# Mutating a nanobody against a Paraburkholderia DUF6966 protein

The target is a DUF6966 domain-containing protein from Paraburkholderia.

Target sequence: MPSEIDALAQMLDQAEALLRSYGQVRCAEWLTKDARLIRSLDGYGLEHLLSAYGGMGSLNDVVLQRSNGGAGVLLDVCDKGLFDKLRSEIYDLARGLRTGKSK

Starting nanobody, numbered sequentially along the chain: QVQLVESGGGSVQAGGSLRLSCAASGNIRSFDQMGWFRQGPGKEREGVASIDPDSGSTYYTDSVKGRFTISQDNAKNTIYLQMNSLKPEDTAMYFCAGYKLLPEVTSSRVYKPYWGRGTQVTVSS

Predicted complex (target, then binder):
């Protein structure tokens, strides 16, 4: 349980940093709030986080893409893959913690 | 430290095919993402294709979709890039990369990248 909370918070920090590097500030701030709530063991954090996976403008709609003005285009396929991995693992772990299932 | 070694580059005429290999000195499942990048003369390095070694999920830049396929062989700790319908625009030095997410993120760094030395692909018209 504590190690799963730490792992979730770590993945949220990683996802937040990727989002910020691509200018996705609104989504990044969402994850910042959730990481804080989860570290404080506030159960609302899991519900708020999981709500980010639905609807228009959700985490599932985010596309990591940079303008052609720099090397960011060079890295986007791997950053897309890293973000998709984080997005999926965050969802699975958060869902498991909410239902009492791990993994 | 894991090392990545590319092979399979060469010269081919437009319309031809090549298969690149990237052999890792360690377990490729230790990477959170692996991929292929390329750098043409006087151009910046660009991402071509990537794969998540755990899930097998793949990603491609638009210019290669339908022509290139990334794959893995976990037993050989190797990823591949099958390049079909090659065009002169595909001429570049091709690099293998692996990325490990950092457990503690800093403002400037989310992952540690590992790079191969590259293999040349030349496509003549």
């Amino acid at each position: 349980m504590p190690s799963e909370i730490d792992a979730l918070a770590q993945m949220l920090d990683q996802a937040e940093a990727l989002l910020r590097s691509y200018g996705q500030v609104r989504c990044a701030e969402w994850l910042t709030k959730d990481a804080r709530l989860i570290r404080s063991l506030d159960g609302y954090g899991l519900e708020h986080l999981l709500s980010a996976y639905g609807g228009m403008g959700s985490l599932n709609d985010v596309v990591l893409q940079r303008s052609n003005g720099g090397a960011g285009v060079l890295l986007d396929v791997c950053d897309k893959g890293l973000f998709d991995k984080l997005r999926s693992e965050i969802y699975d772990l958060a869902r498991g913690l909410r239902t009492g299932k791990s993994k | 430290q894991v090392q990545l070694v590319e092979s399979g580059g060469g010269s081919v005429q437009a319309g031809g095919s090549l298969r690149l290999s990237c052999a890792a000195s360690g377990n490729i499942r230790s990477f959170d993402q692996m991929g292929w990048f390329r750098q043409g003369p006087g151009k910046e390095r660009e991402g071509v294709a990537s794969i998540d070694p755990d899930s097998g999920s793949t990603y491609y830049t638009d210019s290669v979709k339908g022509r290139f396929t990334i794959s893995q062989d976990n037993a050989k700790n190797t990823i591949y890039l099958q390049m079909n319908s090659l065009k002169p625009e595909d001429t570049a030095m091709y690099f293998c990369a692996g990325y490990k997410l950092l457990p503690e993120v800093t403002s400037s760094r989310v992952y540690k990248p590992y790079w191969g030395r590259g293999t040349q692909v030349t496509v003549s018209s």

Every structure here, and every gain, loss or tie, is computed rather than measured.

## Trial 1: Pro113→Val

Pro113, in the nanobody's CDR3, makes no steady contact with the target. With valine there, predicted affinity rises, and this variant becomes the parent.

Val113 makes no steady contact either, and the binder's Val110 loses its packing against target Leu18, so the contacts do not explain the gain. Removing proline's backbone constraint may let the loop settle more comfortably.

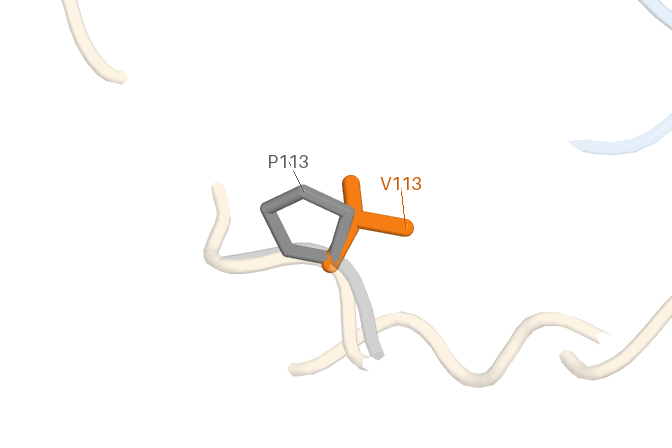
Pro113→Val, with the old side chain gray and the new one orange; target residues, blue in these close-ups, are too distant to be drawn. These views use one predicted model apiece and draw its polar contacts as dashes; some don't hold up in repeat predictions, and the text doesn't count them.

## Trial 2: Tyr99→Arg/Val105→Ile

Both positions are in CDR3, where Tyr99 rests against target Cys78 and Leu82, and Val105 against target Asp13 and Gln14. Computed binding goes down sharply.

No reliable binding mode emerges. Arginine would bring a charge onto a nonpolar patch, which seems a bigger insult than isoleucine's extra carbon, but the two mutations are not separated.

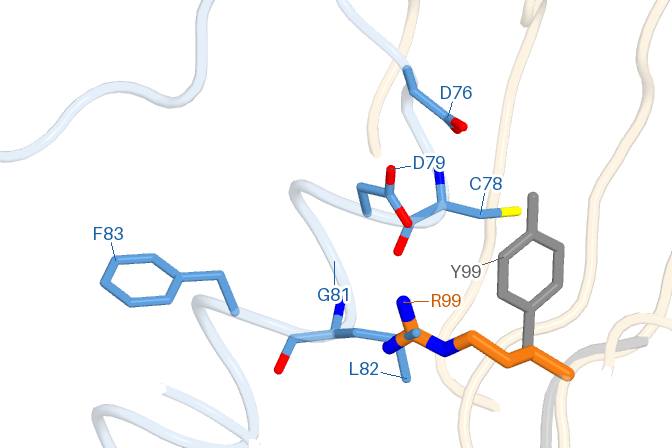
An overlay of Tyr99→Arg near target Cys78, Asp79 and Leu82.

## Trial 3: Tyr59→Glu/Pro103→Glu

Tyr59 of CDR2 lies across target Lys80, Gly81 and Asp84 and hydrogen-bonds to Asp84. Pro103 of CDR3 only grazes target Gln10 and Gln14. The double mutant ranks far lower than the parent.

It cannot be placed on the target with confidence. Glu59 would give up the ring and point a negative charge toward Asp84, a plausible cause, though losing Pro103 could also disturb CDR3.

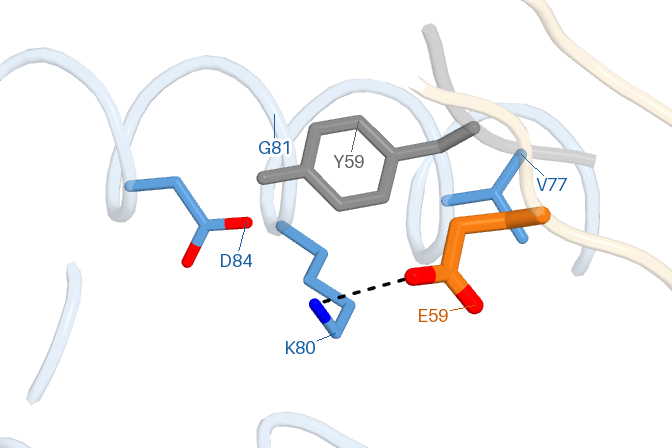
Tyr59→Glu beside target Val77, Lys80, Gly81 and Asp84.

## Trial 4: Tyr59→Arg/Leu101→Tyr/Tyr111→Leu

Alongside Tyr59, with its hydrogen bond to target Asp84, this trial changes two CDR3 residues. Leu101 nestles against target Gln14, Leu82 and Leu86, while Tyr111 touches target Leu82 and Asp79 and hydrogen-bonds to the latter. The result is a much poorer predicted binder.

The complex is too uncertain for contacts to be read. Arginine might pair with Asp84, but Tyr101 may crowd a leucine-sized space, and Leu111 has no hydroxyl to offer Asp79. Any of the three could be responsible.

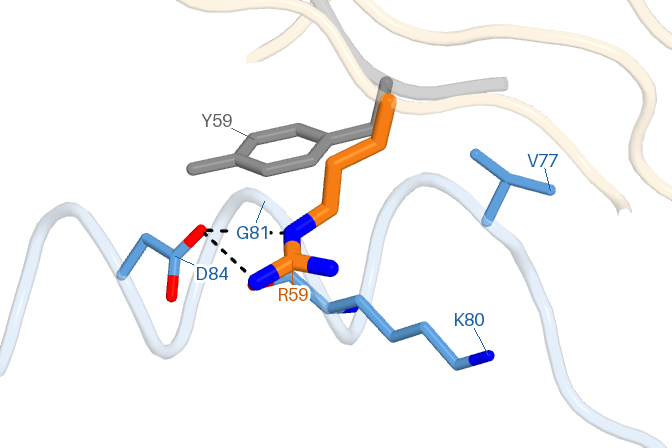
Tyr59→Arg with target Val77, Lys80, Gly81 and Asp84.

## Trial 5: Asp32→Gly/Leu102→Pro

Asp32 in CDR1 leans on target Lys85, and Leu102 in CDR3 hydrogen-bonds through its backbone to target Gln14. Predicted affinity falls steeply.

No convincing complex forms. Proline restricts the backbone and has no amide hydrogen, so it could spoil the bond to Gln14. Glycine, meanwhile, removes an acidic side chain from beside a lysine.

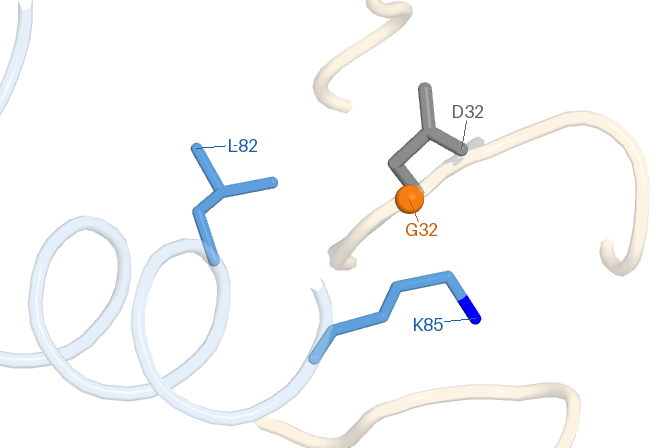
Asp32→Gly near target Leu82 and Lys85.

## Trial 6: Asp32→Tyr/Tyr99→Gly/Tyr111→Glu

In the parent, Asp32 touches target Lys85, Tyr99 covers target Cys78 and Leu82, and Tyr111 meets target Asp79 and Leu82. Predicted affinity is far lower for the triple mutant.

Its position on the target is unresolved. Two aromatic rings leave the neighborhood of Leu82 at once, and Glu111 would probably repel Asp79. The share due to Tyr32 cannot be told apart.

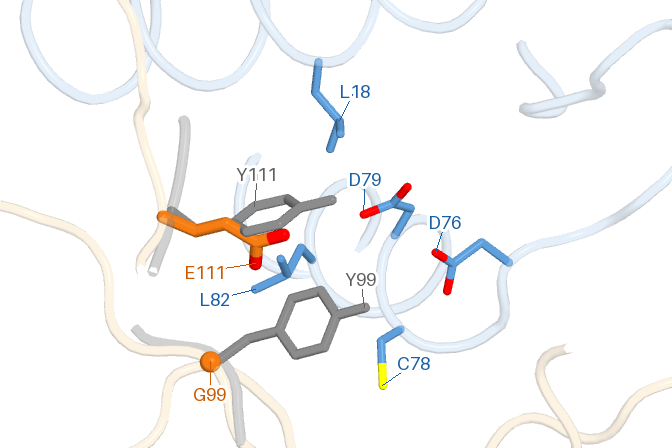
An overlay of Tyr111→Glu and Tyr99→Gly near target Leu18, Cys78, Asp79 and Leu82.

## Trial 7: Gln33→Leu/Leu101→Thr

Gln33 of CDR1 sits on the target helix at Cys78, Gly81 and Leu82. Leu101 reaches the same Leu82, along with target Gln14 and Leu86. This pair ranks much lower.

The prediction settles on no dependable pose. Threonine is shorter and more polar than leucine and probably covers the two target leucines poorly, although Leu33 may contribute too.

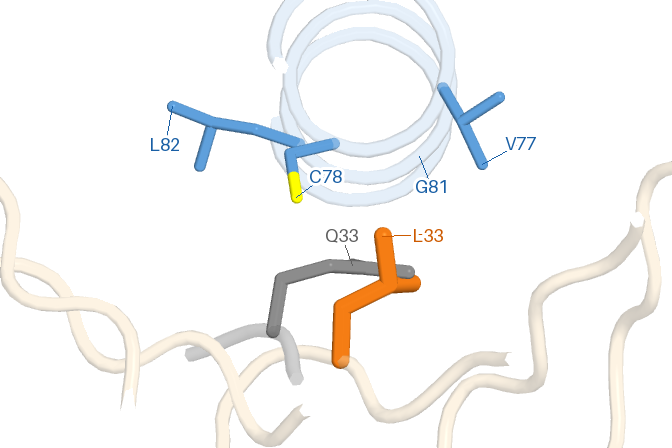
Gln33→Leu against target Val77, Cys78, Gly81 and Leu82.

## Trial 8: Asp32→Phe

Here only Asp32, the CDR1 neighbor of target Lys85, changes. Computed binding goes down by a wide margin.

This one mutation is enough to leave the docking uncertain. Aspartate may matter for its charge near the lysine or for shaping CDR1, and a bulky ring would likely serve neither purpose. The glycine and tyrosine variants fit that reading, though they carried other mutations.

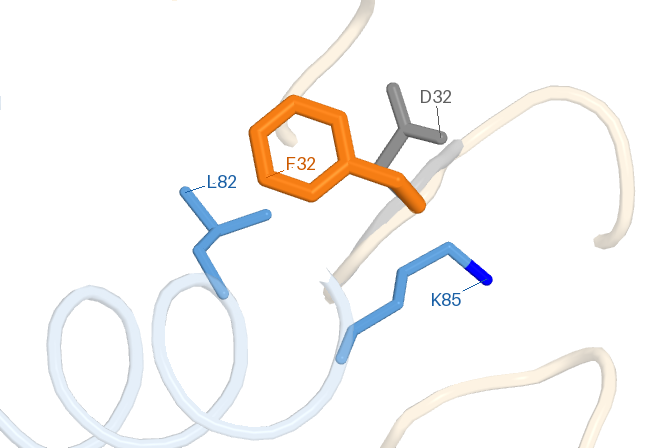
An overlay of Asp32→Phe beside target Leu82 and Lys85.

## Trial 9: Gln33→Asn/Glu104→Gln/Ser107→Arg

Gln33 contacts target Cys78, Gly81 and Leu82, whereas Glu104 and Ser107 in CDR3 have no lasting target contact. The variant is a better predicted binder, and all three mutations pass into the new parent.

Asn33 keeps the same partners with a shorter amide, Gln104 and Arg107 still make no steady contact, and the binder's Val110 regains target Leu18. A snugger fit at 33 could help, as could a more positive CDR3 near an acidic stretch of target. No single mutation can be given the credit.

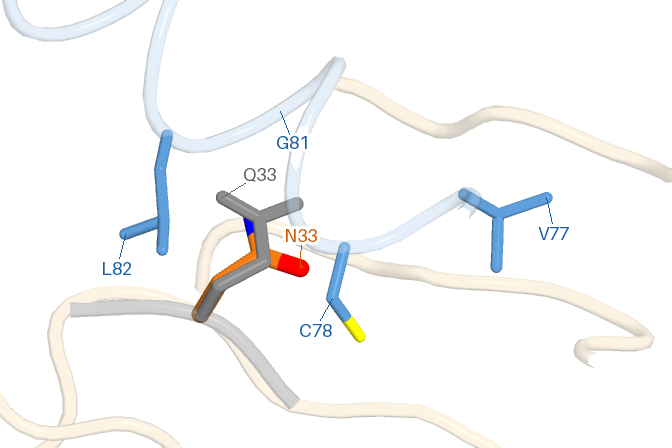
Gln33→Asn against target Val77, Cys78, Gly81 and Leu82.

## Trial 10: Asp52→Gly/Leu102→Glu

Asp52 of CDR2 forms a salt bridge with target Lys85, and the backbone of Leu102 bonds to target Gln14. Predicted affinity falls a long way.

There is no trustworthy complex to inspect. Glycine forfeits the salt bridge and may loosen CDR2. Glutamate could in principle keep the backbone bond, so any harm at 102 might come through charge or loop shape.

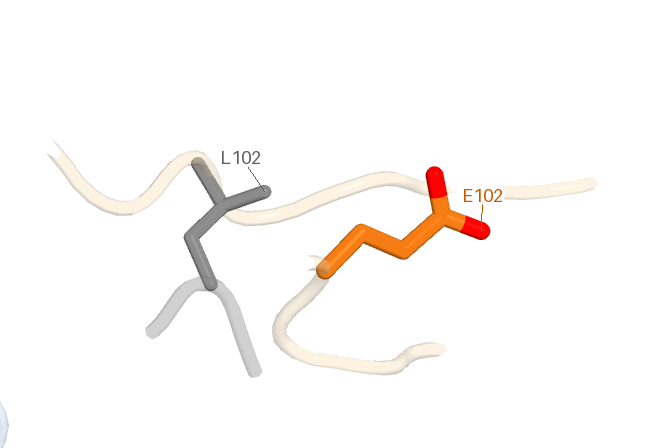
An overlay of Leu102→Glu, with no target residue near enough to draw.

## Trial 11: Tyr99→Leu/Leu102→His

This trial replaces the ring of Tyr99, which lies on target Cys78 and Leu82, and the side chain of Leu102, whose backbone holds target Gln14. The variant ranks well below the parent.

Again the nanobody finds no well-defined seat. Leucine keeps position 99 hydrophobic but covers less surface, and histidine may alter the CDR3 conformation. This trial alone cannot say which matters.

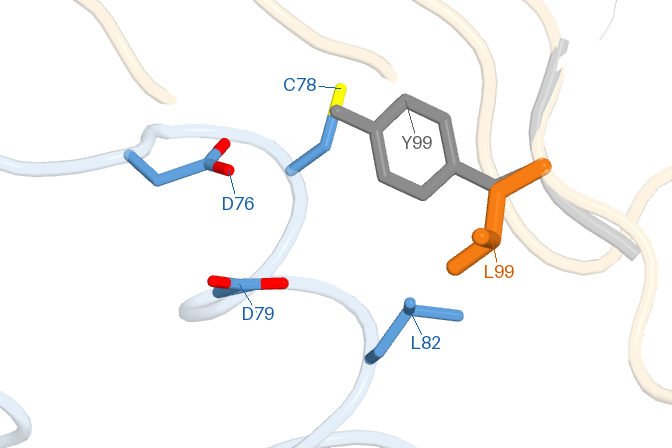
An overlay of Tyr99→Leu near target Cys78, Asp79 and Leu82.

## Trial 12: Tyr99→Leu

Now Tyr99, the partner of target Cys78 and Leu82, changes by itself. Predicted affinity is much lower.

The nanobody docks differently, with Leu99 against target Val73, Leu74 and Val77. In this parent, the tyrosine apparently helps hold the original register, and the smaller leucine finds another hydrophobic patch.

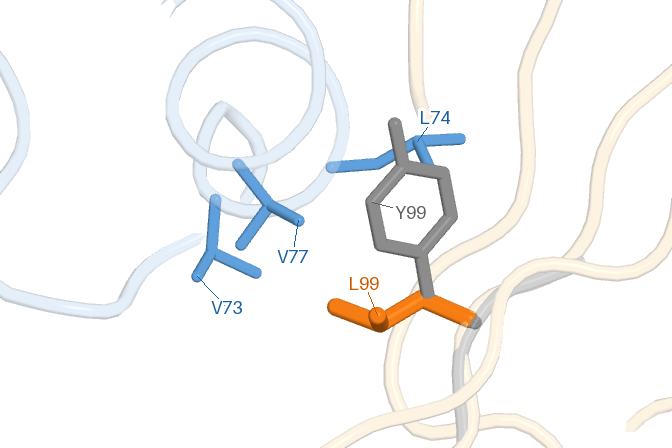
An overlay of Tyr99→Leu with target Val73, Leu74 and Val77.

## Trial 13: Asn33→Ser/Tyr99→Leu/Arg107→Ser

Asn33 and Tyr99 share target Cys78 and Leu82, and Asn33 also touches target Gly81. Arg107 has no steady partner. Together the mutations make a far poorer predicted binder.

The binding mode shifts, bringing both Ser33 and Leu99 onto target Leu74, while Ser107 remains unengaged. Leu99 alone already displaces this parent, so the serines evidently fail to rescue it, but need not be harmful themselves.

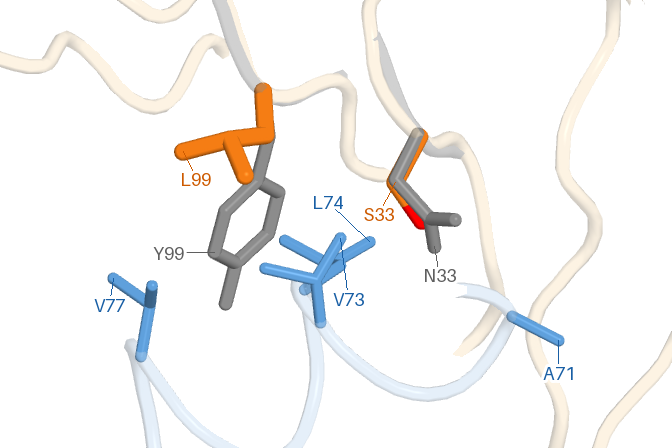
An overlay of Asn33→Ser and Tyr99→Leu with target Ala71, Val73, Leu74 and Val77.

## Trial 14: Tyr99→Leu/Arg109→Ser

Tyr99, on target Cys78 and Leu82, changes along with Arg109, a CDR3 residue without steady target contact. Computed binding goes up, and the double mutant becomes the parent.

Leu99 stays on Cys78 but does not reach Leu82, and Ser109 makes no lasting contact. The framework residues Phe37 and Arg45 regain target Leu74, and the binder's Tyr111 picks up target Leu75.

The only difference from trial 12 is Arg109→Ser, so that mutation is what makes Leu99 acceptable here. Perhaps removing the long, charged side chain lets CDR3 repack around the smaller leucine. Whether Ser109 would help with Tyr99 still present is untested.

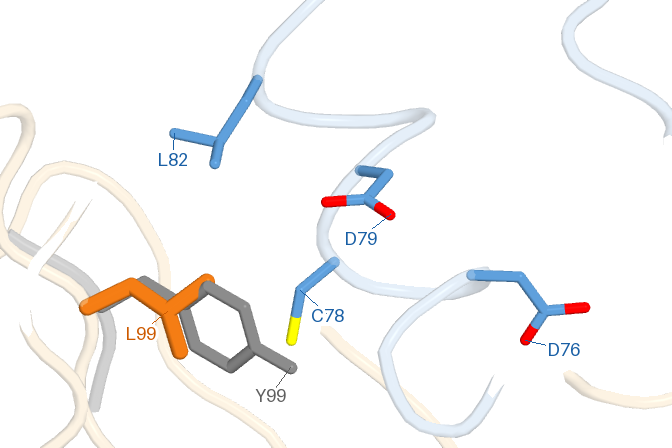
Tyr99→Leu beside target Asp76, Cys78, Asp79 and Leu82.

## Trial 15: Asn33→Leu/Pro103→Ile

In this parent Asn33 touches target Cys78 and Leu82, and Pro103 just brushes target Gln10 and Gln14. Predicted affinity falls heavily.

Several contacts nevertheless appear. Leu33 adds target Gly81, Ile103 packs against target Gln10, the binder's Asp52 recovers its salt bridge to target Lys85, and framework Gly47 makes a backbone hydrogen bond with target Leu74. However, the binder's Tyr59 leaves target Val77, and framework Trp115 leaves target Leu74 and Leu75. The lost hydrophobic packing may outweigh the additions.

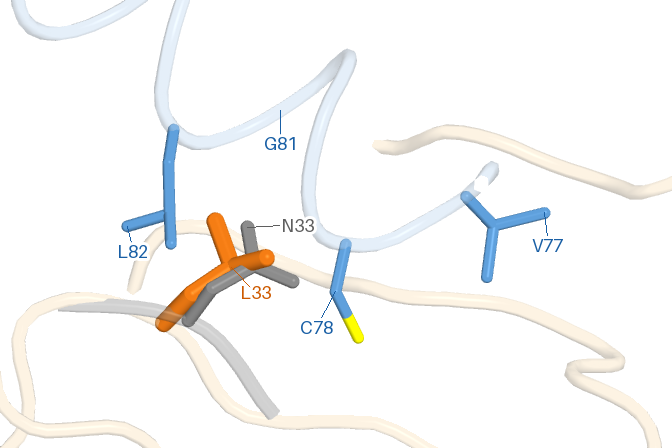
Asn33→Leu against target Val77, Cys78, Gly81 and Leu82.

## Trial 16: Leu101→Pro/Leu102→Met

Leu101 fits against target Gln14, Leu82 and Leu86, and the adjacent Leu102 supplies the backbone bond to Gln14. The variant ranks far lower.

The nanobody adopts another pose, in which neither new residue holds the target. Proline is the likelier culprit, since it both shortens the side chain and constrains the backbone next to that bond, but methionine is not tested separately.

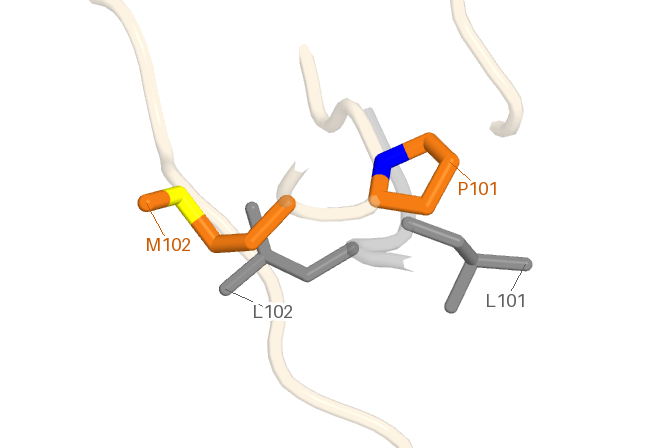
An overlay of Leu101→Pro and Leu102→Met, with no target residue close enough to show.

## Trial 17: Asn33→Leu

Asn33, resting on target Cys78 and Leu82, is the only residue changed. Computed binding goes down, though less severely than in trial 15.

Leu33 again adds target Gly81, and the binder's Gly47 and Asp52 again bond to target Leu74 and Lys85. Tyr59 loses target Val77, and Trp115 loses target Leu74 and Leu75. Leucine alone therefore produces this rearrangement, perhaps because its branched, nonpolar end seats differently on the helix than an amide does. The deeper drop in trial 15 points to an added cost from Pro103→Ile.

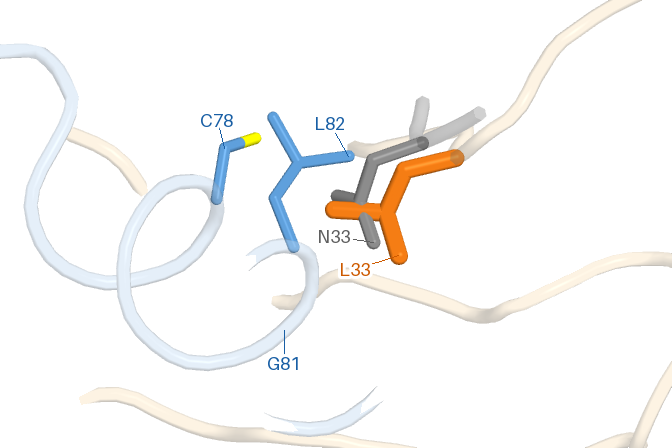
Asn33→Leu beside target Cys78, Gly81 and Leu82.

## Trial 18: Asp32→Asn/Tyr59→Trp

Asp32 lies against target Lys85, while Tyr59 spans target Val77, Lys80, Gly81 and Asp84 and hydrogen-bonds to Asp84. Predicted affinity is much lower.

Conservative as both mutations look, no credible pose survives. Asparagine keeps the shape but drops the charge, and tryptophan enlarges the ring and removes the hydroxyl. Either could account for the loss.

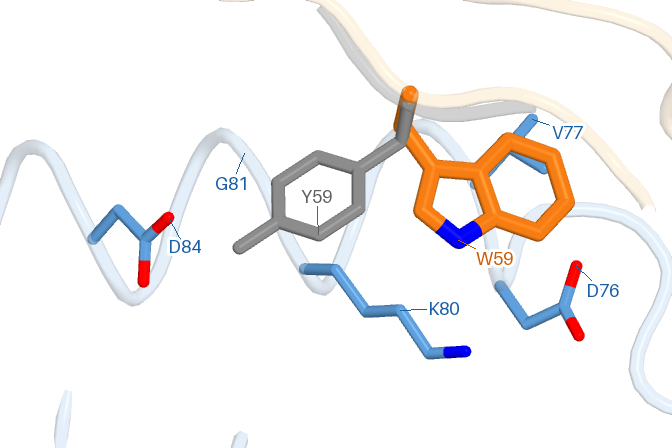
An overlay of Tyr59→Trp near target Val77, Lys80, Gly81 and Asp84.

## The best design

The best design comes from trial 14 and carries Gln33→Asn/Tyr99→Leu/Glu104→Gln/Ser107→Arg/Arg109→Ser/Pro113→Val. It ranks far higher than the starting nanobody, and its interface is predicted with confidence.

Final sequence: QVQLVESGGGSVQAGGSLRLSCAASGNIRSFDNMGWFRQGPGKEREGVASIDPDSGSTYYTDSVKGRFTISQDNAKNTIYLQMNSLKPEDTAMYFCAGLKLLPQVTRSSVYKVYWGRGTQVTVSS

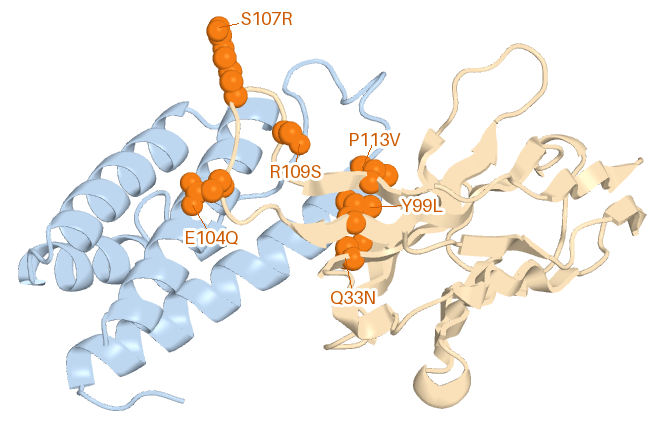
The final complex, with the target pale blue, the binder pale orange and the side chains that differ from the start as orange spheres.

## What this target wants from a binder

The predictions favor hydrophobic cover along the target's Cys78–Leu86 helix and the loop before it. The binder's Leu99 covers Cys78, Leu101 covers Leu82 and Leu86, and framework Phe37 and Trp115 meet Leu74 and Leu75, with Arg45 also on Leu74. Position 99 does well as tyrosine, or as leucine when paired with Ser109. On the target's N-terminal helix, Val105 and Val110 provide packing and the Leu102 backbone bonds to Gln14.

Among polar contacts, the predictions favor an amide at binder position 33, tyrosines at 59 and 111 to bond with target Asp84 and Asp79, and aspartates at 32 and 54 beside target Lys85. The Asp52 salt bridge is absent from the best design, so it appears dispensable there.

The clearest things to avoid are phenylalanine at 32, leucine at 33, and leucine at 99 while Arg109 remains. Every replacement at 59, 101, 102, 103 or 111 also ranks far lower, though always alongside other mutations. Finally, each predicted gain includes a change to a CDR3 residue with no steady target contact, which suggests preserving the anchors and tuning the loop around them.